Researcher: This site on type III pantothenate kinase mixes exposed aromatic and aliphatic side chains with polar groups and open backbone. How can a nanobody cover the greasy parts while satisfying the polar ones?
The target sequence is: MLIFFELGNSQLKAATILKGNYQFLGSVRHDAILSGEFIESFNLNEQNPTAVYVSSVAPSQLNAALTEVIQQHFKLYPTFLATQPSCCGIECGYEKFDQFGVDRWMAILGACSGSNKPTFIVDAGTALTVDAVIDKKHIGGFIVPGLGLMRDSLLKNTALSEQSLVLQSVQDGLLAKDTAGGVMGGTLYMLGSYLNSLLVDLELETGRKFDCIGTGGDFLSLKPVLDKPYNYVEDLTLRGMKEVIESL
The starting nanobody, numbered sequentially along its chain, is: QVQLQESGGGLVQAGGSLRLSCAASEHTSSFAAMGWFRQAPGKEREFVAAISRALDVTYYADSVKGRFTISRDNAKRTQYLQMSSLKPEDTAVYYCAALSYFKQVNPPENYDYWGQGTQVTVSS

Modeller: Every structure and effect here is a model's prediction, untested by experiment. Each mutant is compared with the parent sequence, the best design up to that point.

Researcher: In CDR3, Gln104 hydrogen-bonds to the backbone of the target's Thr50. What does Gln104Glu do?

Modeller: Predicted binding is much weaker, and no reliable pose emerges. Glutamate may bring a charge that this spot cannot accommodate.

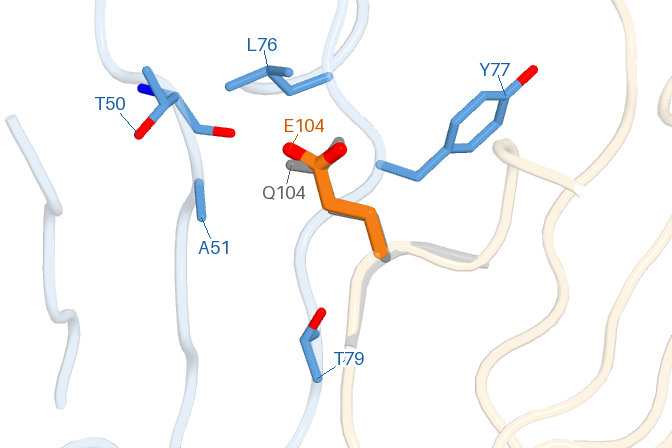
Gln104Glu is overlaid on the parent pose near Thr50, with the old side chain gray, the new one orange and target residues blue. Each close-up shows one of several predicted models, with close polar atoms joined by dashes; a bond that most other predictions lack is treated as absent in the text.

Researcher: And Val57Gly with Tyr59Leu, in CDR2? Val57 rests on the target's Phe80, while Tyr59 lies against Tyr77 and Pro78 and hydrogen-bonds to the Pro78 backbone.

Modeller: This is a far poorer predicted binder, with no dependable placement. Lost packing or the missing hydroxyl could be responsible.

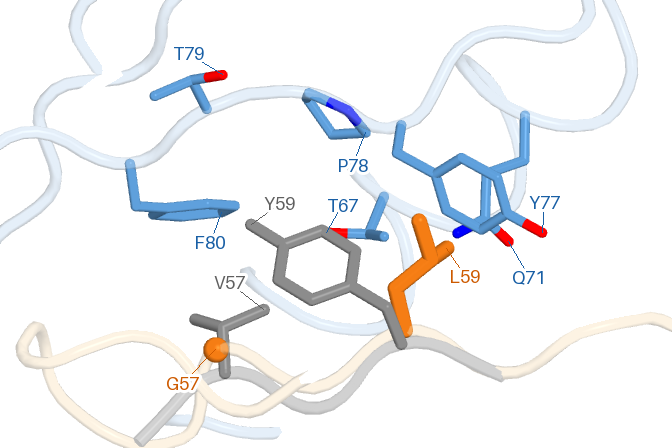
Val57Gly and Tyr59Leu are overlaid on the parent pose beside Tyr77, Pro78 and Phe80.

Researcher: CDR3's Asn106 also touches the target's Tyr77. What about Asn106Ala?

Modeller: Predicted binding is essentially unchanged, so the parent stays. Alanine still meets Tyr77, suggesting the amide is dispensable. The binder's Tyr59 gains contact with Thr67, while its Tyr101 loses Leu248.

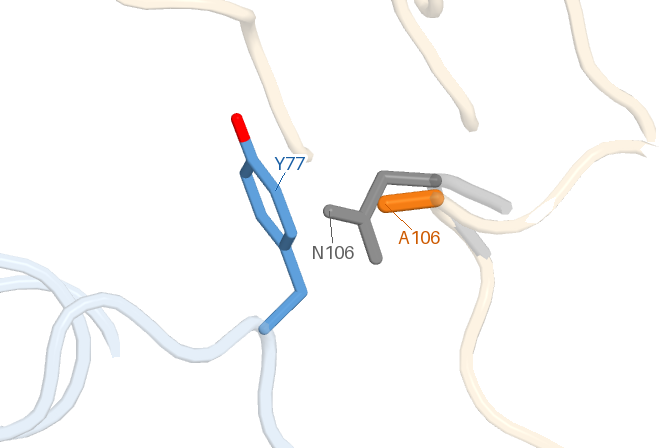
Asn106Ala is shown beside the target's Tyr77.

Researcher: Phe102 in CDR3 nestles among the target's Leu81, Ala82, Gln84 and Val244. How does Phe102Met fare?

Modeller: The predicted effect is strongly negative, leaving the pose uncertain. Methionine is hydrophobic too, but probably cannot match a flat, rigid ring there.

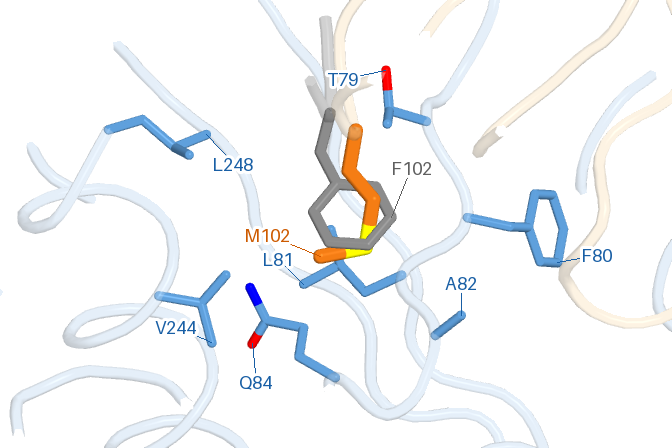
Phe102Met is shown among Leu81, Ala82, Gln84 and Val244.

Researcher: Suppose Phe102Ser comes with Lys103Arg, where the lysine's backbone hydrogen-bonds to the target's Thr79?

Modeller: Predicted binding is far weaker, with no trustworthy pose. Arginine keeps the same backbone and charge, so I suspect the missing ring, though the pair cannot settle that.

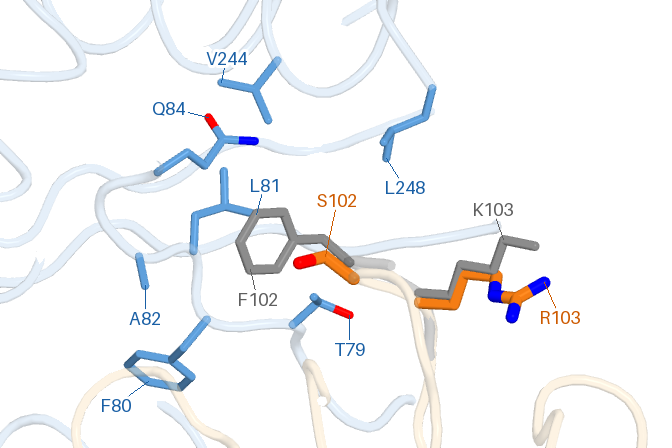
Phe102Ser and Lys103Arg are shown near Thr79, Leu81 and Val244.

Researcher: Tyr59Val and Asn106Asp alter two residues that touch the target's Tyr77. What happens?

Modeller: The mutant is a much poorer predicted binder and has no convincing pose. Valine lacks tyrosine's reach and hydroxyl, and aspartate puts charge beside an aromatic ring. Either might hurt.

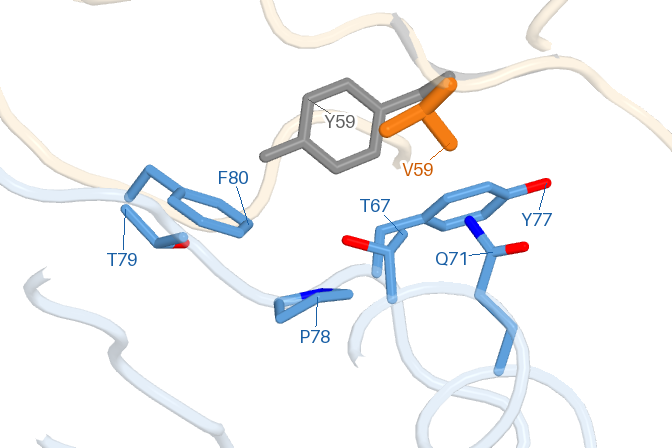
Tyr59Val is overlaid on the parent pose near Tyr77 and Pro78.

Researcher: CDR2's Leu55 contacts the target's Ser56, and CDR3's Tyr101 contacts Leu248. What of Leu55Gly with Tyr101Val?

Modeller: Predicted binding is stronger, and this becomes the parent sequence. The Gly55 backbone hydrogen-bonds to the target's Asn63, Tyr59 adds contact with Thr67, and Val101 only grazes Leu248. Glycine may let CDR2 settle closer, although the credit belongs to the pair.

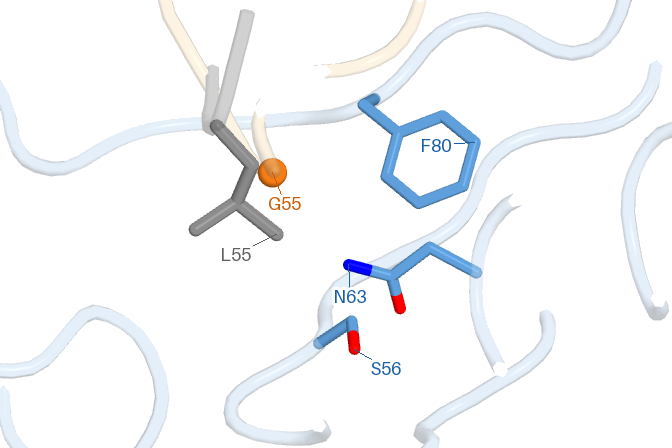
Leu55Gly is shown with Ser56, Asn63 and Phe80.

Researcher: Now take Val101Tyr with Phe102Tyr, changing that light Leu248 contact and the ring beside the target's Leu81 and Val244.

Modeller: The predicted effect is sharply negative, and the placement becomes unreliable. The starting design accommodates Tyr101, so the likelier problem is the hydroxyl at 102 crowding a largely nonpolar patch.

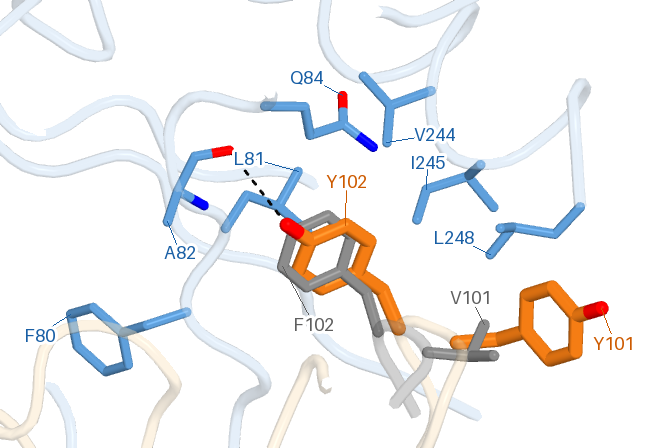
Val101Tyr and Phe102Tyr are shown near Leu81, Val244 and Leu248.

Researcher: Arg53 in CDR2 hydrogen-bonds to the backbone of the target's Thr83. Where does Arg53Trp lead?

Modeller: To a better predicted binder, which is carried forward. Tryptophan makes no persistent target contact, but neighboring Ala54 now reaches Leu81. The loop may sit differently, though the contacts don't fully explain the gain.

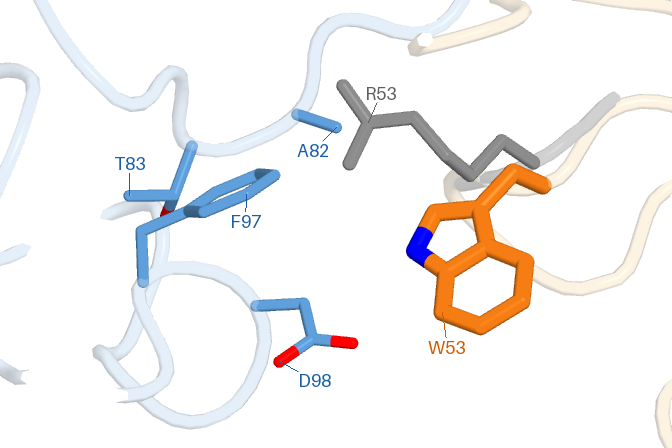
Arg53Trp is shown near Ala82 and Thr83.

Researcher: What about Ala32Asn, Ala54Pro and Gln104Pro together? CDR1's Ala32 has no lasting contact, Ala54 lies on the target's Phe80, Leu81 and Ala82, and Gln104 bonds to Thr50.

Modeller: The predicted effect is positive, and all three join the parent sequence. Pro54 keeps alanine's partners, Val57 gains Asn63, Pro104 merely brushes Thr79, and Asn32 has no steady partner. The prolines may stiffen their loops, but no mutation is isolated. The Thr50 bond appears expendable.

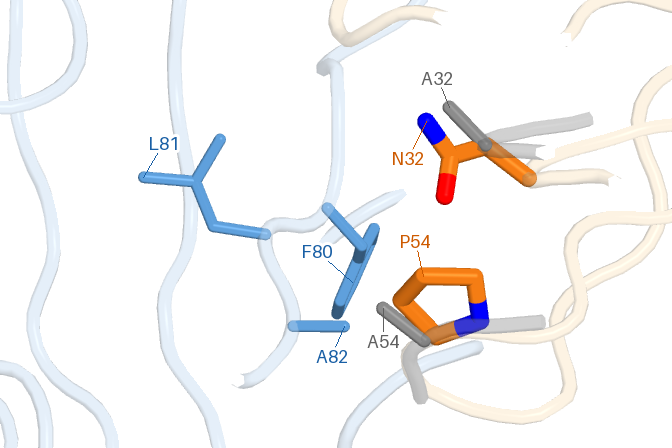
Ala32Asn and Ala54Pro are shown with Phe80, Leu81 and Ala82.

Researcher: Tyr59 now touches the target's Thr67, Tyr77 and Pro78, retaining its hydrogen bond. How does Tyr59His compare?

Modeller: Predicted binding is much weaker. Histidine still meets Tyr77 and Pro78, but loses Thr67 and the hydrogen bond, and the bond from Gly55 to Asn63 also goes. The shorter ring probably cannot span the same groups.

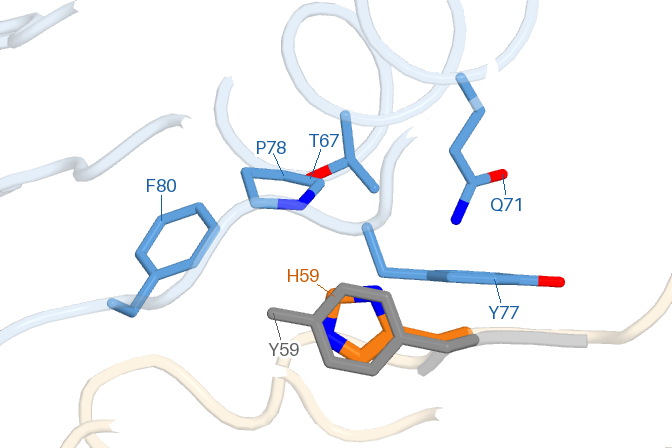
Tyr59His is shown with Thr67, Tyr77 and Pro78.

Researcher: Consider Pro54Gly, Gly55Leu and Phe102Ser. Those positions contact the target's Phe80 to Ala82 stretch, Asn63, and the Leu81 and Val244 patch, respectively.

Modeller: That is a far poorer predicted binder. Gly54 has no stable contact, Leu55 leans on Phe80 instead of bonding to Asn63, and Ser102 only skims its surroundings. Lost hydrophobic packing probably contributes.

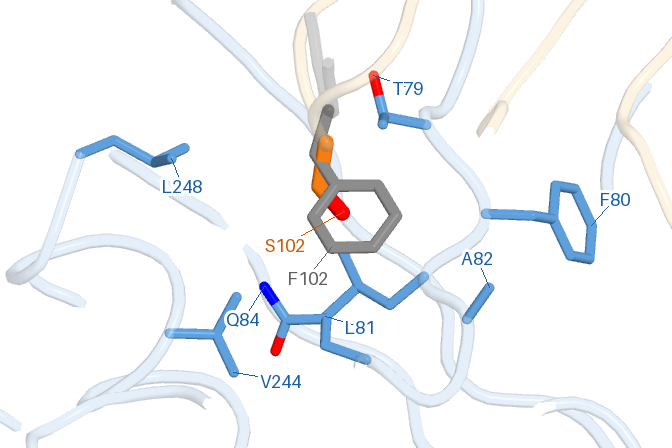
Phe102Ser is shown among Leu81, Ala82, Gln84 and Val244.

Researcher: Within CDR2, Ser52 grazes the target's Phe80, Gly55 bonds to Asn63, and Asp56 touches Ser60. What do Ser52Ala, Gly55Pro and Asp56Asn do?

Modeller: The predicted effect is negative. Ala52 and Asn56 make no steady contacts, and Pro55 rests on Phe80 without the Asn63 bond. Pro54 loses Phe80 and Leu81, and Val57 loses Asn63. Proline's constrained backbone, which lacks an amide hydrogen, may reshape the loop, but the other mutations could contribute.

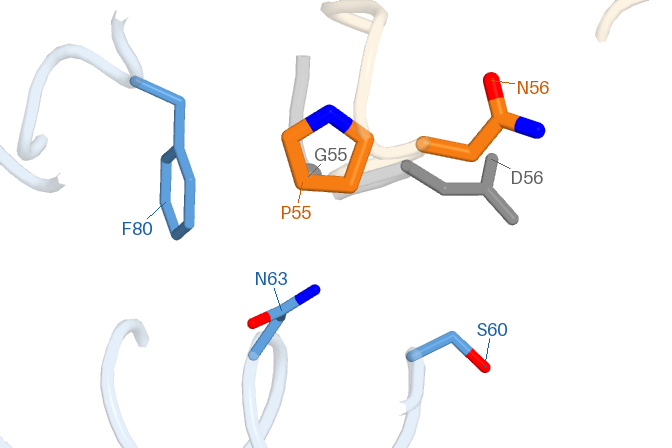
Gly55Pro and Asp56Asn are shown near Ser60, Asn63 and Phe80.

Researcher: And Asp56Ile with Val105Met? Asp56 contacts the target's Ser60, and CDR3's Val105 lies against Tyr77.

Modeller: Predicted binding is far weaker. Ile56 hardly reaches Ser60, and Met105 loses its hold on Tyr77. A greasy residue may suit the serine poorly, or flexible methionine may fit less snugly than valine.

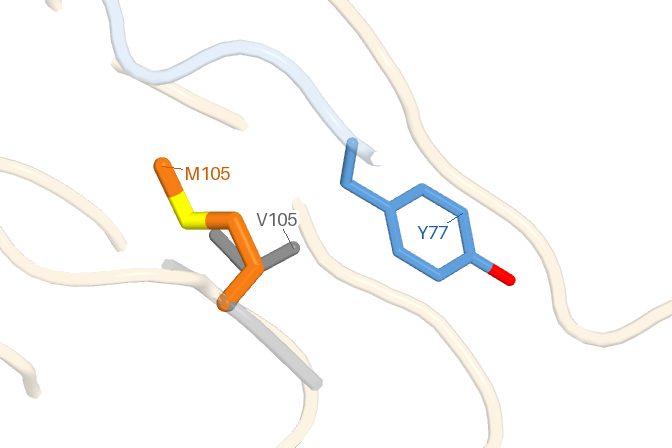
Val105Met is shown beside the target's Tyr77.

Researcher: Which design comes out best?

Modeller: The one carrying Ala32Asn, Arg53Trp, Ala54Pro, Leu55Gly, Tyr101Val and Gln104Pro. It is a far better predicted binder than the start, with a confidently modelled interface.
Its sequence is: QVQLQESGGGLVQAGGSLRLSCAASEHTSSFNAMGWFRQAPGKEREFVAAISWPGDVTYYADSVKGRFTISRDNAKRTQYLQMSSLKPEDTAVYYCAALSVFKPVNPPENYDYWGQGTQVTVSS

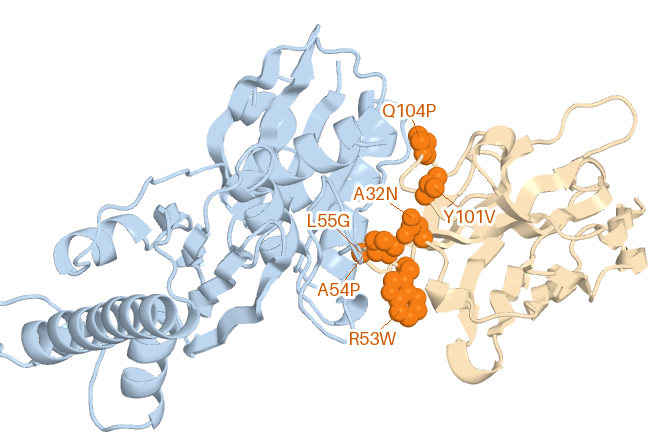
The final complex shows the target in pale blue, the binder in pale orange and the changed side chains as orange spheres.

Researcher: What does this target want from a binder?

Modeller: The predictions favor covering its Tyr77 to Ala82 stretch, with two aromatic anchors. Phe102 supplies an unsubstituted ring against Leu81 and Val244, and Tyr59 combines packing with a hydrogen bond to the Pro78 backbone. In CDR2, they favor compact nonpolar residues at 54 and 57 over Phe80, glycine at 55 by Asn63, and Asp56 by Ser60, although that evidence comes from combined mutations. The binder's Phe47, Tyr60, Val105 and Asn106 surround the target's Tyr77, while framework Lys65 forms a salt bridge with Glu68.

Positions 53, 101 and 106 have some latitude. The predictions argue against replacing either anchor, even with a similar residue, against glutamate at 104, and more tentatively against leucine or proline at 55.